# Designing a minibinder against a Nitrosomonas PEP motif protein

How can a small helical protein grip a surface made largely of loops? Loops expose backbone groups that need hydrogen-bond partners once water is pushed aside, and here they lie among aromatic, aliphatic and charged side chains. A binder has to cover the greasy parts without stranding the polar ones.

The target is a PEP motif putative anchor domain protein from an unclassified Nitrosomonas, and the sequence may represent just one domain of it.

Target sequence: MAAPMQWGNTGHWYEFISTPTSATDAFTFAQASTFDGMHGYLATITSADENWFVSNDIAGGSFAWLGGSDAGAPINQFTWRNGPETGQAFTYTSWWRDDPNNVGGEDYVFTNYQIGLWVDYTDSPFHRGEPIGYVIEYGDTPLPLVPEPETYAMLLAGLGLLSIAAHRRKVTEA

Starting binder, 75 residues: YLDRAERKIVRFFREKVGEKVARSVRKFFRRLRRVEEEEGEEAAREMLFEFVDNMSKQLGLDDAGKRELYRIAEE

The two are predicted to dock like this:
């Protein structure tokens, strides 16, 4: 029943999943989710207005993973990991106090430590017993063309050529 | 102590913005009570003032609204 919501007229849609989920599972589950032909990704935040929409309107002030991580990078060098901002260093941030401040172990970002404020944290589905959910964003990414489009396209092209040869080319060649 | 502040601040945001933000504020106060219990009253008070300041900036509150929130936080 909790359908994704569009942020204004942006063509980007957002959904909060309240199930306690570790960060790495949240990344996996978001990418496995689909809406309106789009594959999901954990929300990437590039403006204050987007941050408020995700943090308050979508997540309702609950702890929620975002799509940023410094895993595999120097400590505290976060980038967005999926979606159209993949690989971008953070330009907009909403860190609580002096976060990120982890010295080896907090590689992931969740929002709403205070409403709209982010902290870095470990790969855990709970913070002091409070569940951490996640926000899935859908937008600007058609059906999964990047991971599998070549294989899928080859299969469709093969089937299409056989069908066209049987039905459509006979008009021109006959 | 925090009960009175919560009632007033939740009402303020419900009336000024709406029920969604009011629910988010209630979630913040549950966390604030946990901070008070685990880290002490001073830590909780610091977080409450940070919250008021952050919300005032995020929502662009006018001067009257800002003064009301800070007054409640100072109780």

All structures and binding outcomes here are computed, not measured in the lab. Each mutant changes only the binder and is compared with the parent, meaning the best design so far.

## 1. Arg31→Gln/Gln58→Leu

What happens to predicted binding if we go with Arg31→Gln/Gln58→Leu?

Result: It gets much weaker, and the parent stays.

Arg31, in helix 2, hydrogen-bonds to the backbone of target Gly61 and Asn112, lies against Phe63 and forms a salt bridge with Glu130. Gln58, in helix 3, touches target Trp52 and bonds to the Ile115 backbone. Glutamine lacks arginine's charge and reach, and leucine's side chain cannot hydrogen-bond. Either loss could matter, but the mutant has no reliable placement to inspect.

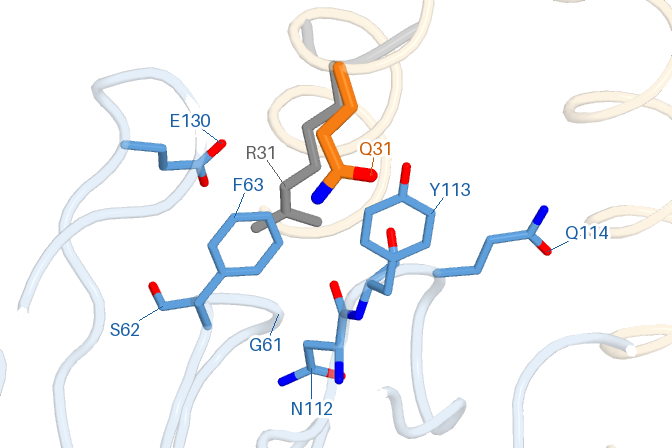
Arg31→Gln overlaid on the parent's pose, with the old side chain gray, the new one orange and target residues, including Gly61, Phe63, Asn112 and Glu130, blue. The close-ups each come from a single predicted structure, whose polar contacts are dashed; the description keeps to bonds found in a majority of the models.

## 2. Lys27→Val/Val35→Ile

What is the predicted binding outcome of Lys27→Val/Val35→Ile?

Result: An improvement, and this mutant becomes the parent.

Both positions are in helix 2. Lys27 hydrogen-bonds to target Ser62 and the Gly60 backbone, whereas valine only rests against Gly61. Residue 35 makes no lasting contact in either form. Elsewhere, binder Arg31 gains a bond to the target's Tyr113 backbone and binder Met47 meets target Gln114, while binder Ser24 and Glu38 lose their links to target Gly61 and Arg128, respectively. Perhaps a compact side chain lets the helix settle against the glycine loop, though the two changes are not separated.

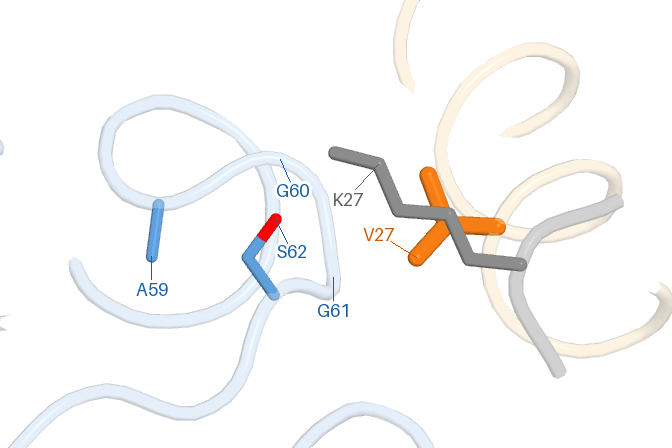
Lys27→Val beside target Ala59, Gly60, Gly61 and Ser62.

## 3. Val21→Met/Glu74→Ser

Is binding predicted to be worse or better with Val21→Met/Glu74→Ser?

Result: Better, so both changes carry forward.

Residue 21, in helix 2, touches target Trp52 before and after. Methionine's longer, flexible chain may fit the indole ring more closely. Residue 74, in helix 4, has no regular contact with the target, though it could contribute indirectly. The binder's Ser24 and Glu38 also recover the links they had lost.

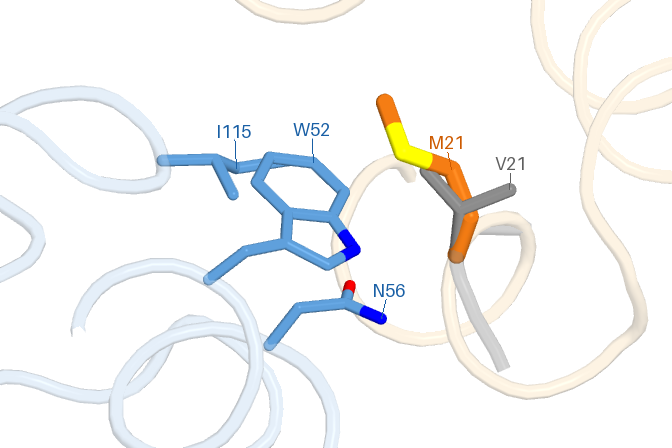
Val21→Met with target Trp52, Asn56 and Ile115.

## 4. Phe28→Leu/Arg31→Tyr/Glu50→Arg

Does Phe28→Leu/Arg31→Tyr/Glu50→Arg represent an improvement in predicted binding?

Result: No, a large regression, and we keep the parent.

In helix 2, Phe28 covers target Gln114, and Arg31 supplies its backbone bonds and its salt bridge to target Glu130. In helix 3, Glu50 hydrogen-bonds to target Trp96 and pairs with Arg97. The mutant shrinks the first, neutralises the second and reverses the charge of the third. Repulsion from target Arg97 is plausible, but with three changes and no dependable docking, we cannot single out a cause.

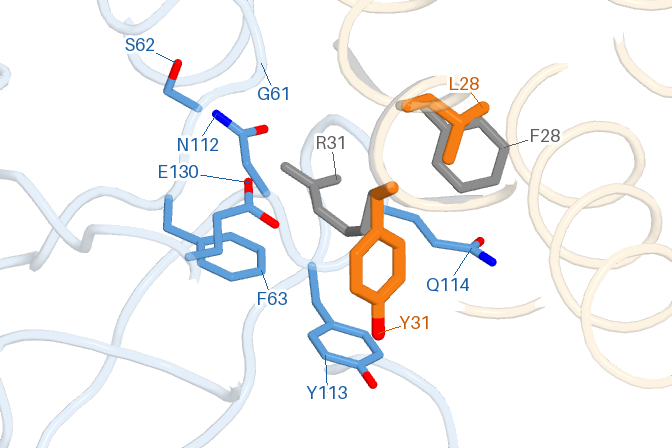
Arg31→Tyr/Phe28→Leu overlaid on the parent's pose, near target Phe63, Tyr113, Gln114 and Glu130.

## 5. Arg31→His/Phe51→Trp

Can we order Arg31→His/Phe51→Trp without worrying about losing binding?

Result: No, binding is expected to drop sharply. The parent stands.

Histidine at 31 lies against target Phe63 and Tyr113 but loses arginine's backbone bonds and salt bridge. Binder Arg30 pairs with target Glu130 instead. In helix 3, Trp51 keeps phenylalanine's contact with target Ile115 and adds Gln114, while binder Ser24 loses touch with target Gly61 and Ile115. Ring packing seems a poor substitute for arginine's polar network, although the bulkier tryptophan may share the blame.

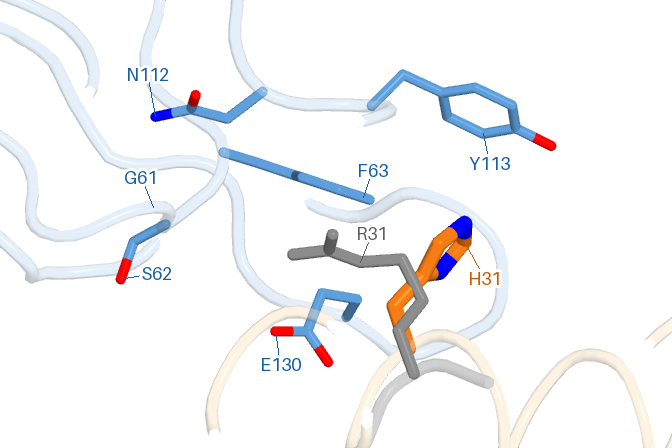
Arg31→His among target Gly61, Phe63, Asn112, Tyr113 and Glu130.

## 6. Phe51→His/Asn54→Ser

How would you summarise the predicted consequence of Phe51→His/Asn54→Ser?

Result: Greatly reduced binding, so neither change is kept.

These residues sit a turn apart in helix 3. Phe51 covers target Ile115, while Asn54 hydrogen-bonds to target Gln114 and touches Leu117. Histidine is a more polar partner for isoleucine, and serine may be too short to do asparagine's job. Both explanations are tentative, since no trustworthy complex emerges.

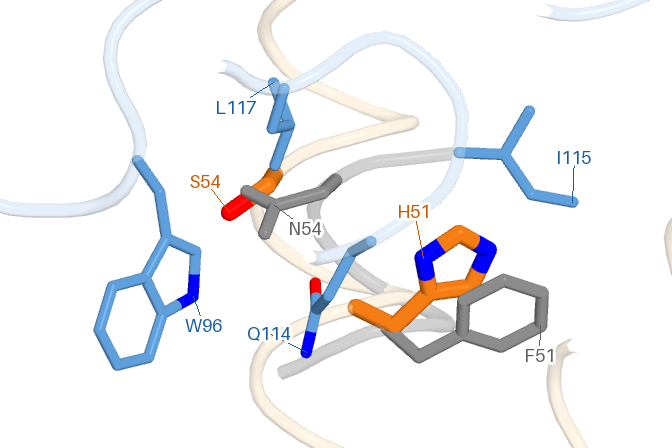
Phe51→His/Asn54→Ser overlaid on the parent's pose, with target Trp96, Gln114, Ile115 and Leu117.

## 7. Val52→Ile/Met55→Gln

What happens to modelled binding with Val52→Ile/Met55→Gln?

Result: It improves, giving us a new parent.

In helix 3, Met55 leans on target Trp52 and Ile115. Glutamine exchanges that packing for a hydrogen bond to the Ile115 backbone. Its amide may satisfy a polar group that methionine merely covers. The binder's own residue 52, in the same helix, makes no consistent target contact, but an effect through the binder's fold remains possible.

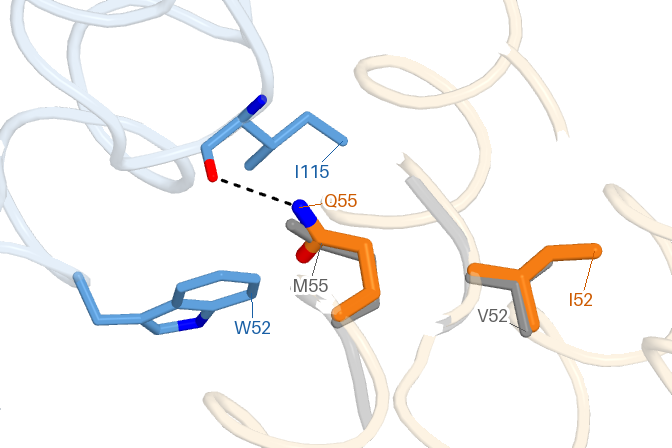
Met55→Gln/Val52→Ile shown with target Trp52 and Ile115.

## 8. Phe51→Ala/Asn54→Gln

What binding outcome is computed for Phe51→Ala/Asn54→Gln?

Result: A large reduction, and the parent is retained.

Phe51 now spans target Gln114 and Ile115, and alanine removes its whole ring. Glutamine at 54 keeps an amide but extends it by one carbon, which could spoil the bond to target Gln114. The model cannot place this mutant with confidence, so neither idea can be checked.

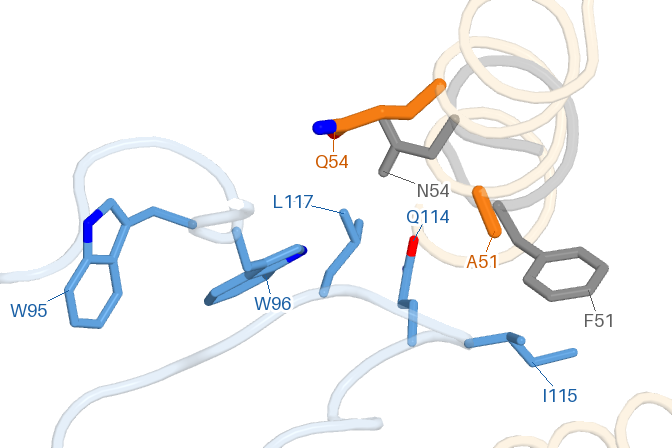
Asn54→Gln/Phe51→Ala overlaid on the parent's pose, near target Trp96, Gln114, Ile115 and Leu117.

## 9. Tyr1→Met/Glu39→Asp/Asp62→Ser

Is predicted binding worse or better with Tyr1→Met/Glu39→Asp/Asp62→Ser?

Result: Better, and all three changes pass into the parent.

Asp39, in helix 2, keeps glutamate's salt bridge to target Arg128 on a shorter side chain. Binder residues 1 and 62 lie in loops, with no persistent target contact before or after. The contacts do not explain this gain.

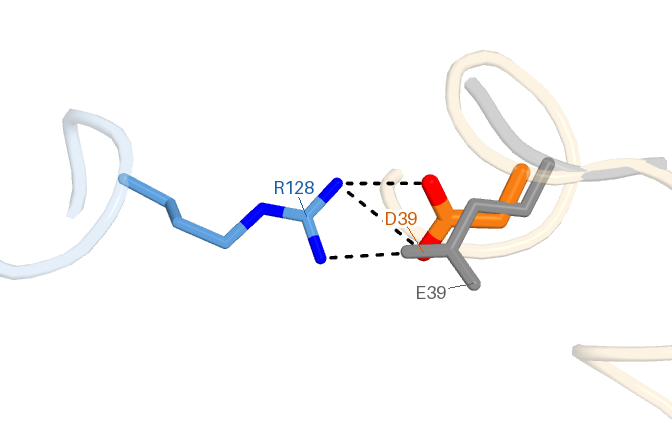
Glu39→Asp beside target Arg128.

## 10. Gln55→Phe/Leu59→Phe

Does Gln55→Phe/Leu59→Phe improve predicted binding?

Result: No, it is a regression, and we stay with the parent.

Both new rings in helix 3 touch target Trp52, as Leu59 already does in the parent. However, position 55 loses its bond to the target's Ile115 backbone, and so does binder Gln58. The backbone of binder Met47 gains a bond to target Gln114. The added aromatic surface apparently fails to repay the lost amide contacts.

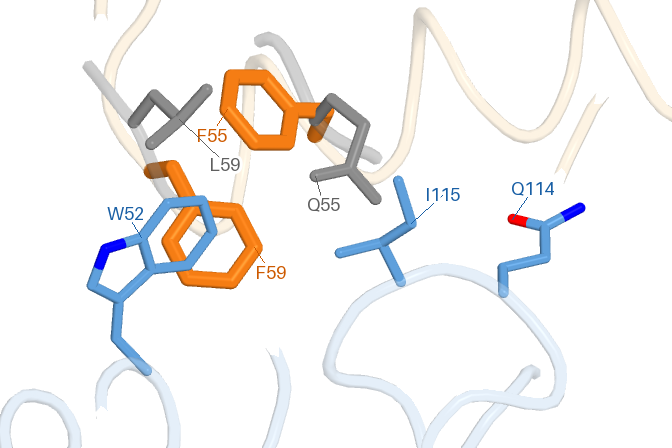
Gln55→Phe/Leu59→Phe with target Trp52, Gln114 and Ile115.

## 11. Arg34→Ser/Glu38→Arg

Can we order Arg34→Ser/Glu38→Arg and expect to keep binding?

Result: Yes, binding is predicted to hold about steady. With no gain, the parent stays.

In helix 2, serine gives up Arg34's hydrogen bond to the backbone of target Arg128. Arg38 replaces a salt bridge with a like-charged contact against that same target residue. Why so little cost? Water may screen these charges, and binder Asp39 is still available as a partner.

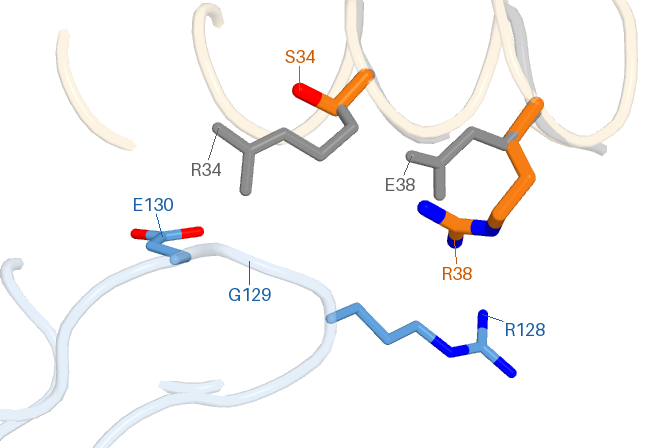
Glu38→Arg/Arg34→Ser near target Arg128, Gly129 and Glu130.

## 12. Met1→Phe/Gln55→Met/Lys66→Tyr

In summary, what is Met1→Phe/Gln55→Met/Lys66→Tyr predicted to do?

Result: It reduces binding, and is set aside.

Residue 1, at the binder's N-terminus, and residue 66, in helix 4, make no regular target contact either way. Methionine at 55 touches target Ile115 but loses glutamine's backbone bond, while the backbone of binder Met47 again bonds to target Gln114. Together with mutants 7 and 10, this suggests a preference for the amide at 55, although that change is never tested alone.

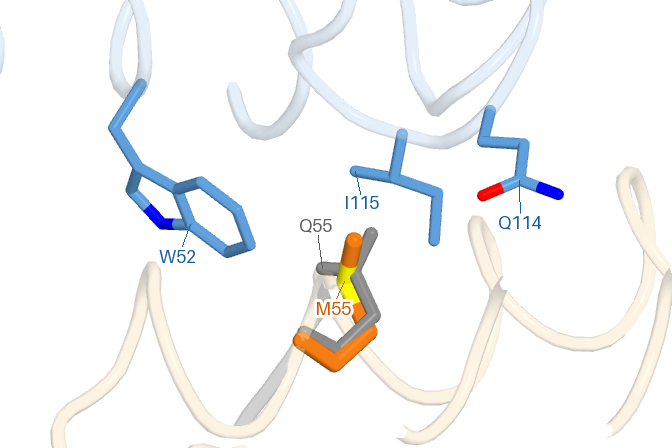
Gln55→Met with target Trp52, Gln114 and Ile115.

## 13. Met21→Ser/Ser24→Phe/Gln55→Phe

What happens to predicted binding if we choose Met21→Ser/Ser24→Phe/Gln55→Phe?

Result: It gets far weaker, and the parent remains.

Serine at 21 no longer reaches target Trp52. Ser24, also in helix 2, hydrogen-bonds to target Asn56 and the backbone of Gly60 and Gly61, whereas phenylalanine offers only packing against the glycines and Ile115. Phe55 trades its backbone bond for contact with target Trp52 and Ile115. The binder shifts, gaining salt bridges to target Asp57 and Arg97 but losing the hydrogen bonds from its own Asn54 and Gln58. A ring in serine's small space may be what displaces it.

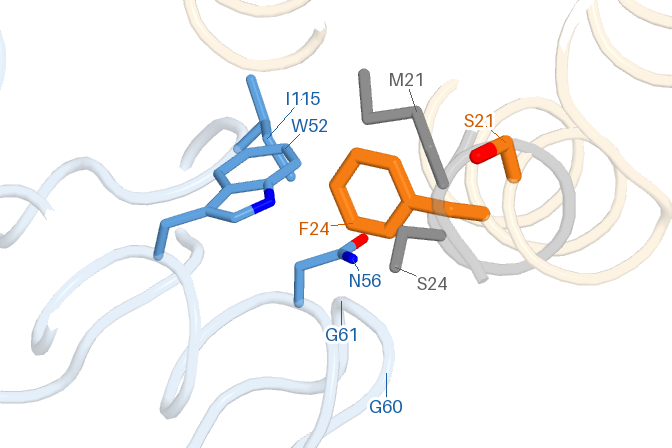
Ser24→Phe/Met21→Ser among target Trp52, Asn56, Gly60, Gly61 and Ile115.

## 14. Arg34→Glu/Phe51→Leu

What is the modelled binding outcome of Arg34→Glu/Phe51→Leu?

Result: A reduction, so the parent is unchanged.

Glu34 loses the bond to the target's Arg128 backbone. Leu51 still touches target Ile115 but no longer Gln114. Binder Glu50 picks up contact with target Gln114, while binder Arg31, Asn54 and Gln58 lose bonds along the target's Tyr113–Ile115 stretch. Mutant 11 tolerates losing Arg34, which points toward the leucine, though a new negative charge near target Glu130 could also hurt.

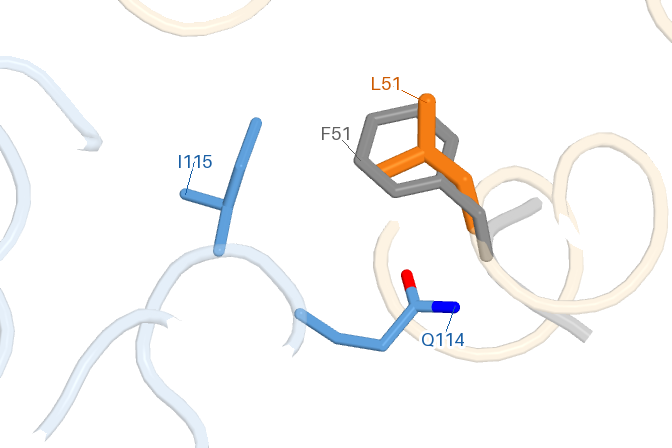
Phe51→Leu beside target Gln114 and Ile115.

## 15. Ser24→Trp/Val27→Arg

Is binding expected to be worse or better with Ser24→Trp/Val27→Arg?

Result: Much worse, and neither change carries forward.

Trp24 presses against target Gly61 and Ile115 without serine's hydrogen bonds. Arg27 replaces valine's packing with a bond to the target's Gly60 backbone, as lysine once made. The binder's Lys20 and Met21 lose hold of target Asp57 and Trp52, respectively, while its Glu46 and Met47 find new contacts around target Trp96, Arg97 and Tyr113. As in mutant 13, bulk at 24 may pry helix 2 away, though the arginine could contribute.

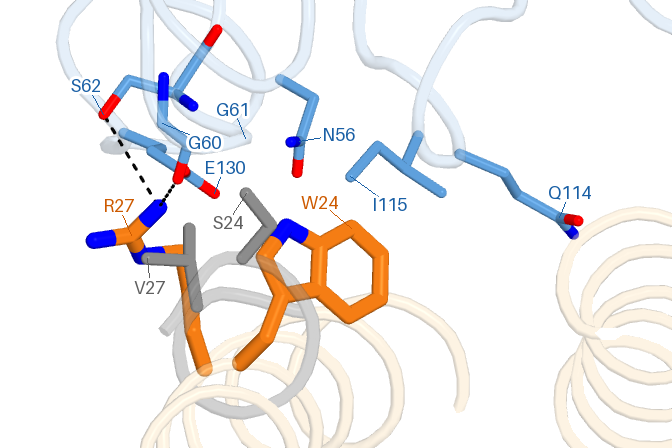
Ser24→Trp/Val27→Arg near target Asn56, Gly60, Gly61, Ser62 and Ile115.

## What this target wants

The best design is mutant 9, which also carries the changes from mutants 2, 3 and 7. Its interface is modelled with confidence, and its predicted binding is far better than that of the starting design.

Final binder: MLDRAERKIVRFFREKVGEKMARSVRVFFRRLRRIEEEDGEEAAREMLFEFIDNQSKQLGLSDAGKRELYRIASE

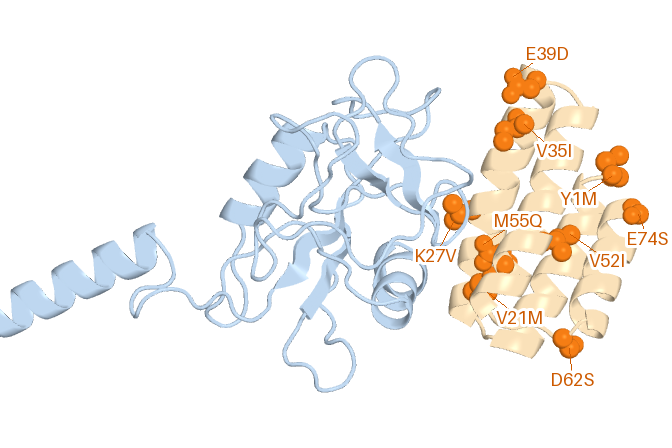
The whole final complex, with the target pale blue, the binder pale orange and side chains that differ from the start as orange spheres.

Because changes always come in groups, these preferences are inferences. In binder helix 2, the predictions favor methionine at 21 against target Trp52, with a small hydrogen-bonding serine at 24 and a compact valine at 27 against the glycine loop. They favor arginine at 31, where it ties the target's backbone to Glu130. The best design also keeps Phe28 over target Gln114 and an acid at 39 facing Arg128, while positions 34 and 38 appear more forgiving.

In helix 3, the predictions favor an acid at 50 for target Trp96 and Arg97, phenylalanine at 51 over Gln114 and Ile115, and leucine at 59 against Trp52. They also favor amides: asparagine at 54 for target Gln114, and glutamine at 55 and 58 for the Ile115 backbone.

They argue against bulky rings at 24, replacing Arg31 or Phe51, and trading backbone hydrogen bonds at 55 and 58 for extra hydrophobic surface.